# Mutations in a nanobody designed against a DUF4505 protein of Leptonema illini

The target is a DUF4505 domain-containing protein from Leptonema illini, and the sequence shown may be one domain of it. The site is made largely of loops, with contributions from strands and helices.

Target sequence: MNPQREYFYEIDADGRLFHDGSELTDTRFLDFFFTHLKPNPGPLHPEYAFLSPCGREMNYIKSSSPIVFRALMKFETGTSLLYAGQKLQPFMPEALTLDASGQLYHPTEIGIAGRLGRHALLEISKFIYQEEGRYWIRWNSEQYCIATKST

Starting binder, a 126-residue nanobody: QVQLVESGGGLVQPGGSLRLSCAASGSISDDNIRGWYRQAPGKQRELVAHIFKGGSAFYADSVKGRFTISRDNAKNTVYLQMNSLKPEDTAVYYCNELEYNSRGVLVPVGGDDGSWGQGTQVTVSS

The predicted pose of the binder on its target:
């Protein structure tokens, strides 16, 4: 006996998780689910670009951008980006990247970069400027060149 | 091209420590993410730790709290301090430069076929 149950999920452009058209909103489940997120190596279910293995369950995930930072959270100890249920990623201005379509990305502890959602982007963009054809962020009196992904 | 040379491996008892070094030569960007992988016999190569230009570091769960990655940008060298070593840490350790691909996944520069060094063997045996 070697059963592995397969389940199929979607993550939308806002980073919300769906199963059979119903959004899952339990924060502890979301945080667990996203903690195990990794790329689908194939060849099974290639239209599902990501996996979240959970014990005997193999969860296949359809999404082009599964991690979305929906808010910038300010604390006395520093600033963090909010994603999944209640997961926080400390903000690292030196790690921002910009793709060819103008989207900003930031790493996560799970190894898949997240995209800045509208509200997080609006807050961060207050500190972004362009100089000599390159984008820069001024953060806490330091200046960082925002790396670009080549196309 | 960048050439990567790993060193510092060896045979050590469980609970021991080792410090790995990764020297890079050739054309190098300050923007590159640097990382350590390991590969045990019969297993796939796995990312163990990586570090950004500014010093922010990330770790696999299996090594978090025991391993520390650091970098010396002036020497173009990355280090992996490994403490509290366990037999399951036995592997060949490789370093590489990393980038995010179009899916937001961290991969070696040049993809899976990227340039790899000889690696350095770490053996933890009782």
């Amino acid at each position: 006996m070697n059963p592995q149950r397969e389940y199929f999920y979607e993550i939308d452009a806002d980073g919300r998780l769906f199963h059979d058209g119903s959004e899952l909103t339990d924060t502890r489940f979301l945080d667990f689910f996203f903690t195990h997120l990794k790329p689908n190596p194939g060849p099974l279910h290639p239209e599902y670009a990501f996996l979240s293995p959970c014990g005997r369950e193999m969860n296949y995930i359809k999404s082009s951008s599964p991690i979305v930072f929906r808010a910038l959270m300010k604390f006395e100890t520093g600033t963090s980006l909010l994603y999944a249920g209640q997961k926080l990623q400390p903000f690292m201005p030196e790690a921002l990247t910009l793709d060819a379509s103008g989207q900003l990305y930031h790493p996560t502890e799970i190894g898949i970069a997240g995209r800045l959602g509208r509200h997080a982007l609006l807050e961060i963009s207050k500190f972004i400027y362009q100089e000599e054809g390159r984008y820069w962020i001024r953060w806490n009196s330091e200046q960082y060149c925002i790396a670009t992904k080549s196309t | 091209q960048v050439q990567l040379v790993e060193s510092g491996g060896g045979l050590v008892q469980p609970g021991g420590s080792l410090r790995l070094s990764c020297a890079a030569s050739g054309s190098i960007s300050d923007d590159n993410i640097r990382g350590w992988y390991r590969q045990a016999p019969g297993k796939q190569r796995e990312l163990v730790a990586h570090i950004f230009k500014g010093g922010s570091a990330f770790y696999a769960d299996s090594v978090k709290g025991r391993f520390t990655i650091s970098r010396d940008n002036a020497k173009n060298t990355v280090y992996l301090q490994m403490n509290s070593l366990k037999p399951e840490d036995t592997a060949v350790y490789y370093c590489n430069e990393l980038e995010y691909n179009s899916r937001g996944v961290l991969v070696p520069v040049g993809g899976d076929d990227g340039s790899w060094g000889q690696g350095t063997q770490v053996t933890v045996s009782s």

All structures and binding effects here are model predictions, and experiments might show otherwise. Numbering runs sequentially along each chain rather than following an antibody scheme, and every mutation is in the binder.

At the start, the binder's CDR2 loop lies against target M92, A95 and P107 to E109. Its CDR3 loop meets target P39, A49, P107 and A113.

Trial 1. G54K+V105L is a predicted regression from the starting design. Binder G54, in CDR2, grazes target E94, while V105, in CDR3, rests against target P39. Both replacements add bulk, but the variant cannot be placed reliably on the target, so its contacts are unknown and neither mutation can be singled out. The starting design is kept.

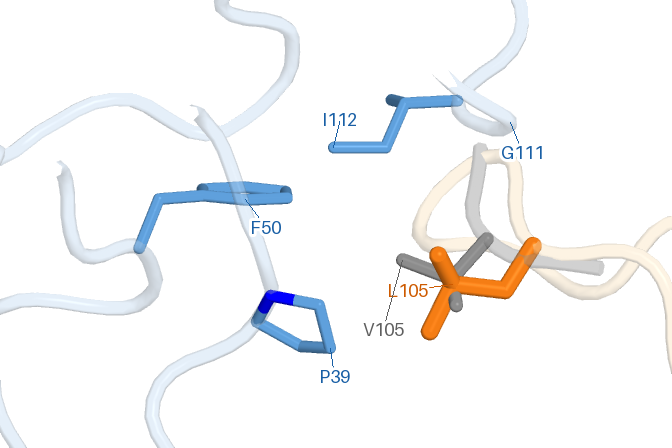
V105L near target P39, F50, G111 and I112, with the old side chain gray, the new one orange and target residues blue. The close-ups each come from a single predicted structure, whose polar contacts are dashed; the text counts only contacts that most of the models share.

Trial 2. Computationally, the binder carrying F58V binds more favorably than the starting design. In CDR2, phenylalanine contacts target M92, T108 and E109, and valine keeps M92 and E109. Binder K64 gains a salt bridge to E109, although binder D61 also comes near that like charge. The smaller side chain may let this face settle closer to the target. F58V is carried forward.

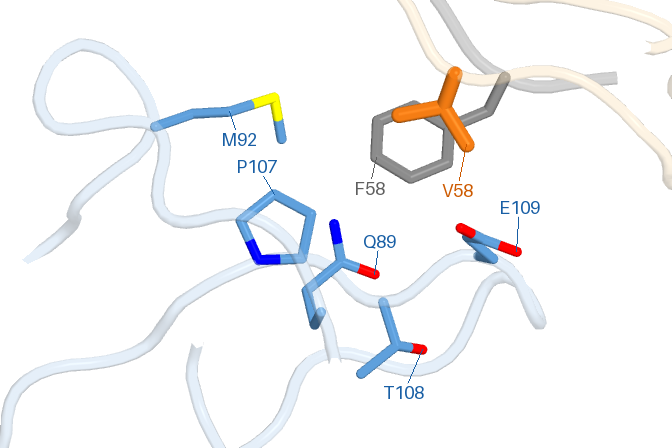
F58V with target Q89, M92, P107, T108 and E109.

Trial 3. For Y100V+V105M+L106Q, the predicted verdict is a greatly impaired binder. Before mutation, these CDR3 residues form a broad patch: Y100 lies on target P107 and A113, V105 on target P39 and F50, and L106 on target G111, with which it also shares a backbone hydrogen bond. No dependable binding mode emerges afterward. Disturbed nonpolar packing is a plausible cause, and the set is discarded.

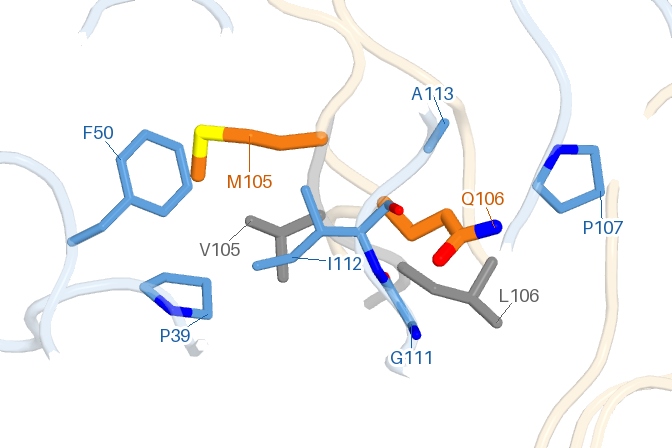
V105M and L106Q with target P39, F50, P107, G111, I112 and A113.

Trial 4. Between V105L alone and the best design so far, the predicted better binder is the existing design, by a wide margin. Valine sits against target P39 and F50, whereas the leucine variant has no trustworthy placement. Both side chains are hydrophobic, which suggests that size or shape matters here. This mutation may also account for the loss in trial 1. V105 stays.

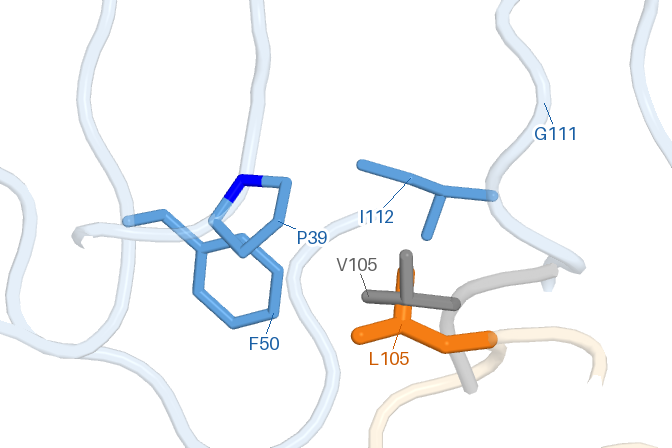
V105L with target P39, F50, G111 and I112.

Trial 5. Introducing G104A greatly raises the predicted affinity. This CDR3 residue keeps its backbone hydrogen bond with target A113, and the new methyl group fits against target Y105 and A113. Binder Y100 loses contact with target P107. Alanine probably fills space that glycine leaves empty, and it may also stiffen the loop. G104A is carried forward.

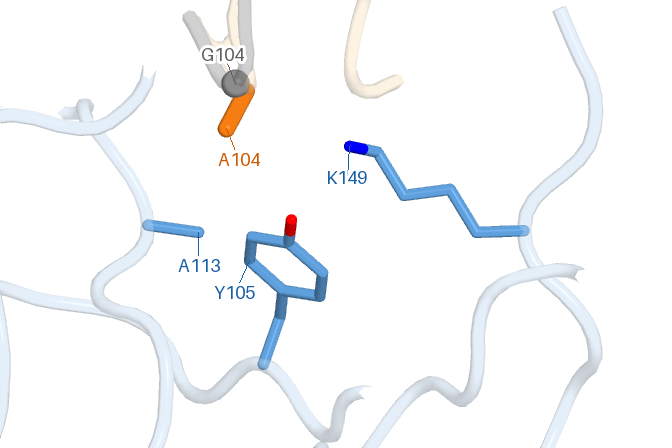
G104A with target Y105, A113 and K149.

Trial 6. F52Y makes essentially no predicted change from the best design so far. Either ring at this CDR2 position contacts target M92, E94, A95 and P107. The added hydroxyl gains no hydrogen bond, so the ring itself appears to do the work. F52 is retained.

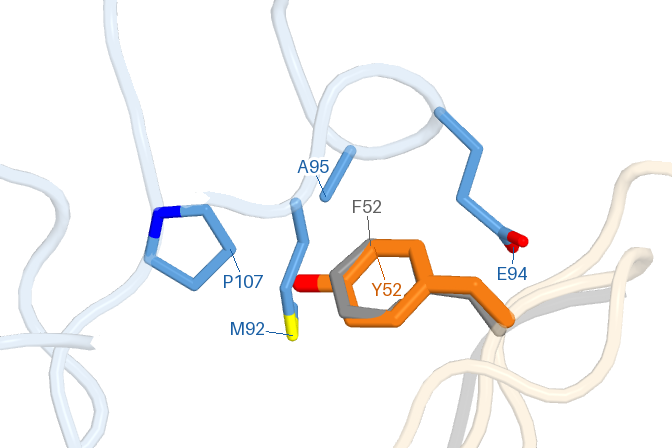
F52Y with target M92, E94, A95 and P107.

Trial 7. In the model, the binder carrying A57Y binds far less favorably than the best design so far. Alanine, in CDR2, only brushes target M92, and the variant's position on the target is uncertain. A rigid aromatic ring might disturb the loop, but so slight a contact does not explain the loss. The mutation is dropped.

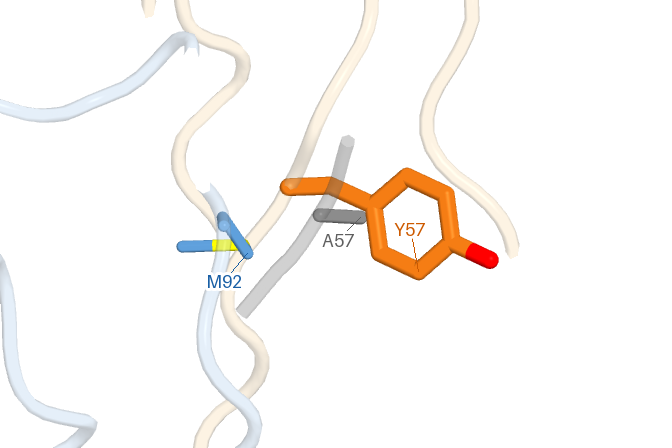
A57Y beside target M92.

Trial 8. For Y59V+R103L+A104N, the computed verdict is an improved binder. In CDR3, N104 preserves alanine's packing and backbone hydrogen bond and adds a hydrogen bond to target K149, a natural partner for an amide oxygen. R103 only skims target A49, F50 and I112, whereas L103 lies against target F50 and S64. Position 59, in CDR2, stays marginal to target E109, which binder D61 now contacts. Either CDR3 change could help, but neither is isolated. All three mutations are carried forward.

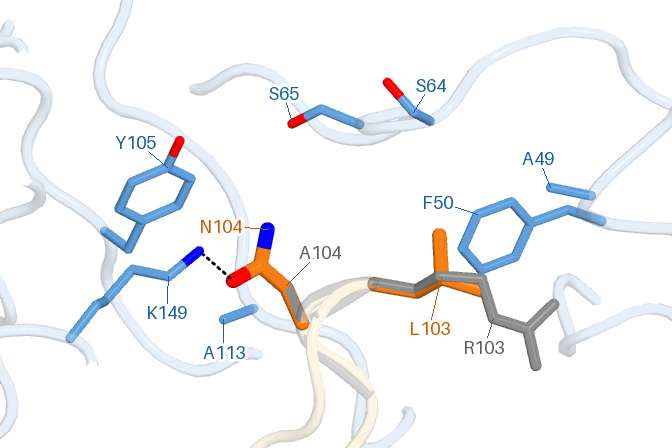
A104N and R103L with target A49, F50, S64, S65, Y105, A113 and K149.

Trial 9. Between A57M+V58N and the best design so far, the predicted better binder is the variant. N58 gives up valine's contact with target M92, keeps target E109, and hydrogen-bonds to target Q89 and the T108 backbone. Binder H50 now packs against E109, and D61 no longer does. M57, like alanine, hardly meets M92. An amide that satisfies nearby polar groups is the likelier source of the gain, though the mutations are not tested separately. Both are carried forward.

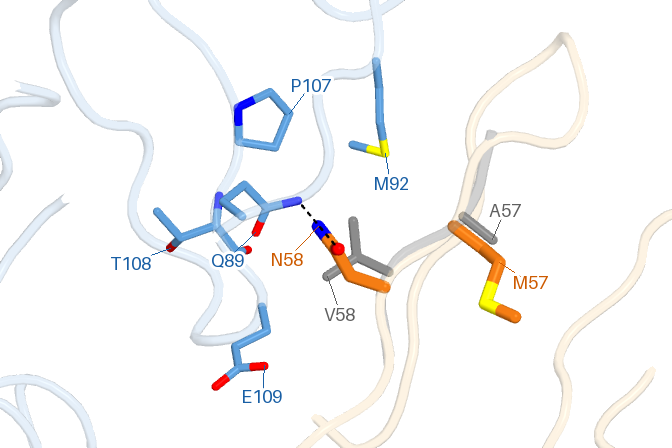
V58N and A57M with target Q89, M92, P107, T108 and E109.

Trial 10. Introducing V59P sharply lowers the predicted affinity. Neither residue makes more than glancing contact with target E109, but the surroundings change. Binder H50 leaves E109 and binder D61 loses a salt bridge to target K87, while binder K64 gains one to E109. Proline restricts the backbone and lacks an amide hydrogen, so it may distort the strand next to N58. V59 stays.

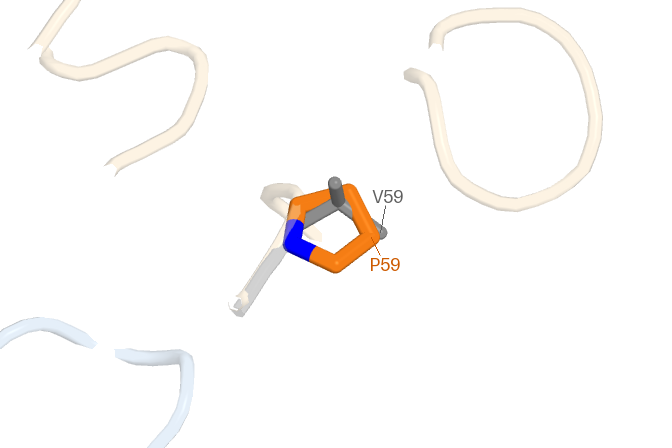
V59P, with no target residue close enough to be drawn.

Trial 11. Y100M is a predicted regression from the best design so far. Methionine keeps tyrosine's contact with target A113 and also reaches target P107, yet binder N58 loses its hydrogen bond to the target T108 backbone. A flexible chain may brace the interface less well than a ring, despite touching more of the target. Y100 stays.

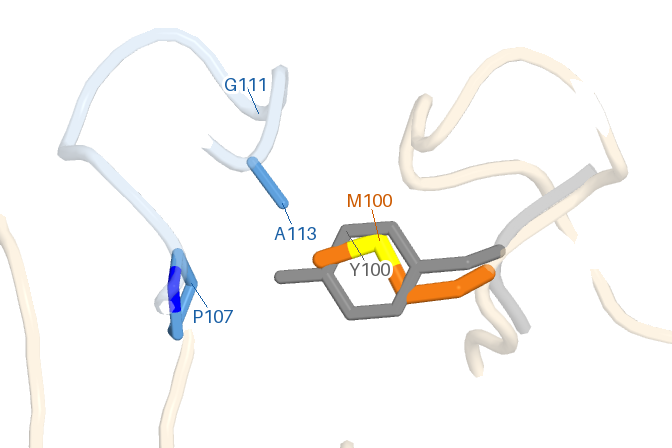
Y100M with target P107, G111 and A113.

Trial 12. By computation, the binder carrying Y100E binds far less favorably than the best design so far. Tyrosine rests on target A113, while the glutamate variant yields no reliable complex. A carboxylate would probably be costly to bury against this largely nonpolar patch. The mutation is discarded.

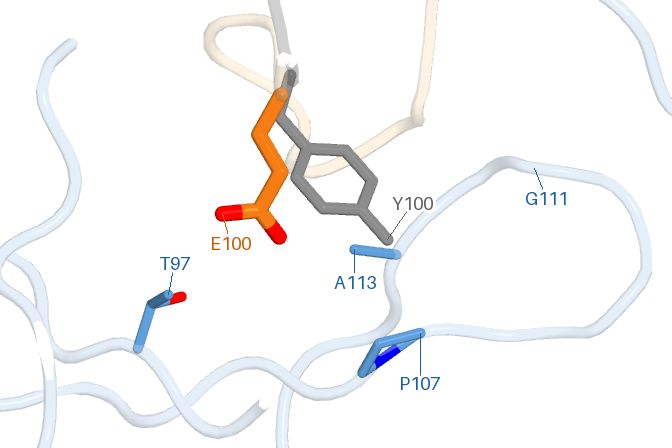
Y100E, laid onto the earlier design's pose, with target T97, P107, G111 and A113.

Trial 13. For G54S+V59Y, the predicted verdict is a greatly impaired binder. G54 hydrogen-bonds to target E94 through its backbone, and serine both hydrogen-bonds to and packs against E94. However, binder F52 loses target E94 and A95, while binder V105 gains target I112. Position 59 remains peripheral to target E109. Because earlier designs accommodate Y59, a serine-induced shift of CDR2 is the more plausible cause, though it is unproven. Neither mutation is kept.

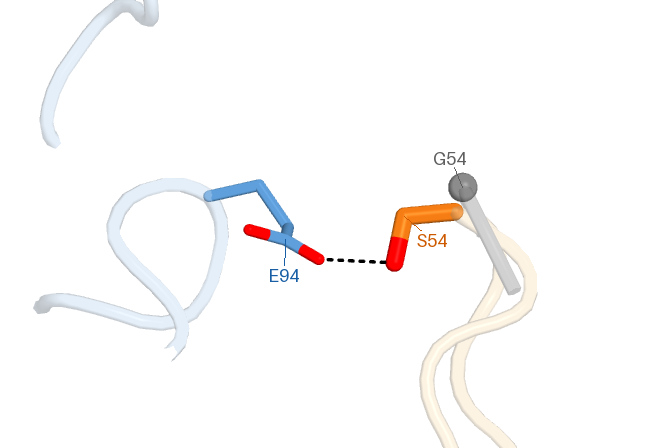
G54S beside target E94.

Trial 14. Between H50S+N104K+L106T and the best design so far, the predicted better binder is the existing design, by far. The mutations replace H50, which contacts target E109; N104, which engages target Y105, A113 and K149; and L106, which lies on target G111. The variant cannot be positioned with confidence. Lysine could repel K149, and the smaller residues could weaken packing, but these effects cannot be separated. The set is dropped.

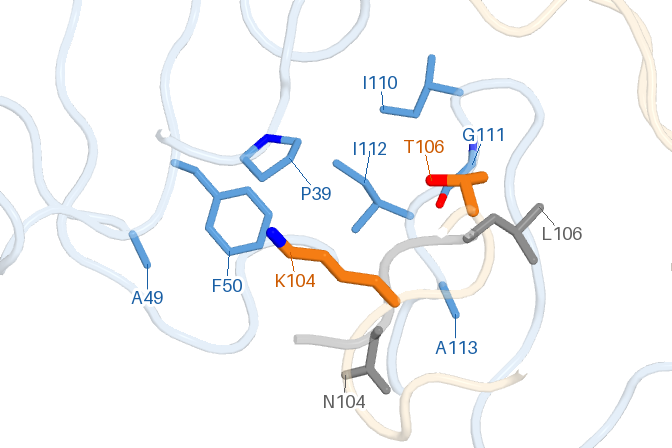
N104K and L106T, laid onto the earlier design's pose, with target P39, A49, F50, I110, G111, I112 and A113.

Trial 15. Introducing N101T+S102R+V105I into CDR3 greatly lowers the predicted affinity. I105 retains valine's contacts with target P39 and F50. T101, like asparagine, only grazes target K149, as does R102, where serine has no persistent contact. In CDR2, H50 loses target E109 and F52 loses target E94. Extra bulk at 105 or a positive charge near K149 might shift the binder, but the contacts do not settle the cause. None is kept.

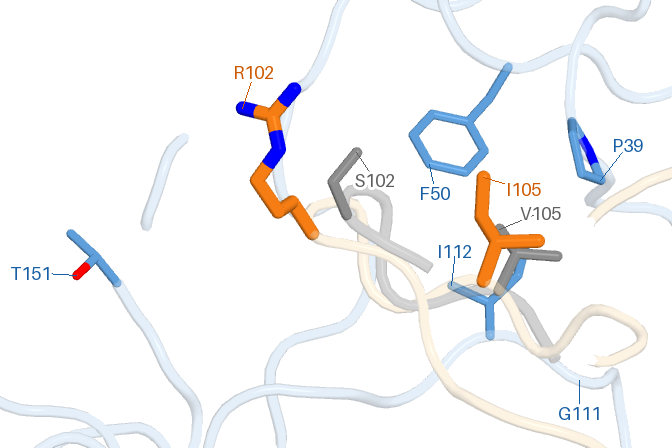
V105I and S102R with target P39, F50, G111, I112 and T151.

The best design overall is that of trial 9, which is predicted to bind far better than the start and has a confidently modelled interface. Relative to the start, it carries A57M+F58N+Y59V+R103L+G104N.

Final sequence: QVQLVESGGGLVQPGGSLRLSCAASGSISDDNIRGWYRQAPGKQRELVAHIFKGGSMNVADSVKGRFTISRDNAKNTVYLQMNSLKPEDTAVYYCNELEYNSLNVLVPVGGDDGSWGQGTQVTVSS

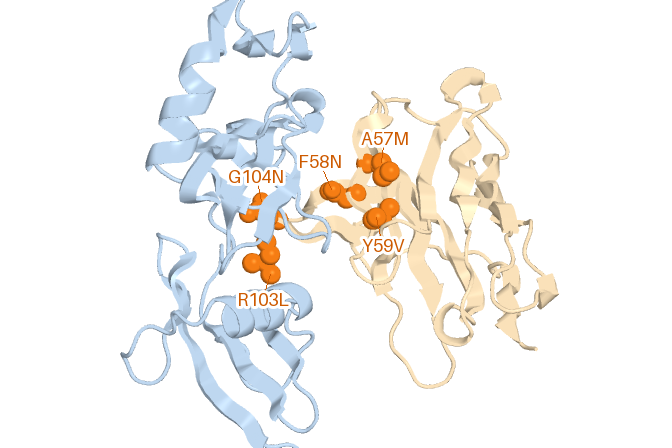
The whole final complex, with the target pale blue, the binder pale orange and side chains that differ from the start as orange spheres.

Against this target, the predictions favor a CDR3 that combines backbone hydrogen bonds to target A113 and G111, from binder positions 104 and 106, with close packing. Position 104 does better with a small side chain than with glycine, and asparagine there also reaches target K149. Position 105 favors valine against target P39 and F50, position 100 favors tyrosine against target A113, and leucine at 106 covers target G111.

In CDR2, the predictions favor an aromatic ring at 52, either phenylalanine or tyrosine, over target M92, E94, A95 and P107. Glycine at 54 and S56 sit beside target E94. Position 58 suits a compact residue, and in the best design its asparagine bonds to target Q89 and T108, while H50 contacts target E109. From the framework, Q44 hydrogen-bonds to target K38 and D61 pairs with target K87, although D61 remains near the like charge of E109.

The predictions disfavor leucine at 105, methionine and especially glutamate at 100, tyrosine at 57 and proline at 59. Replacements at 50, 54, 101, 102 and 106 appear only in losing combinations, so their individual costs remain uncertain.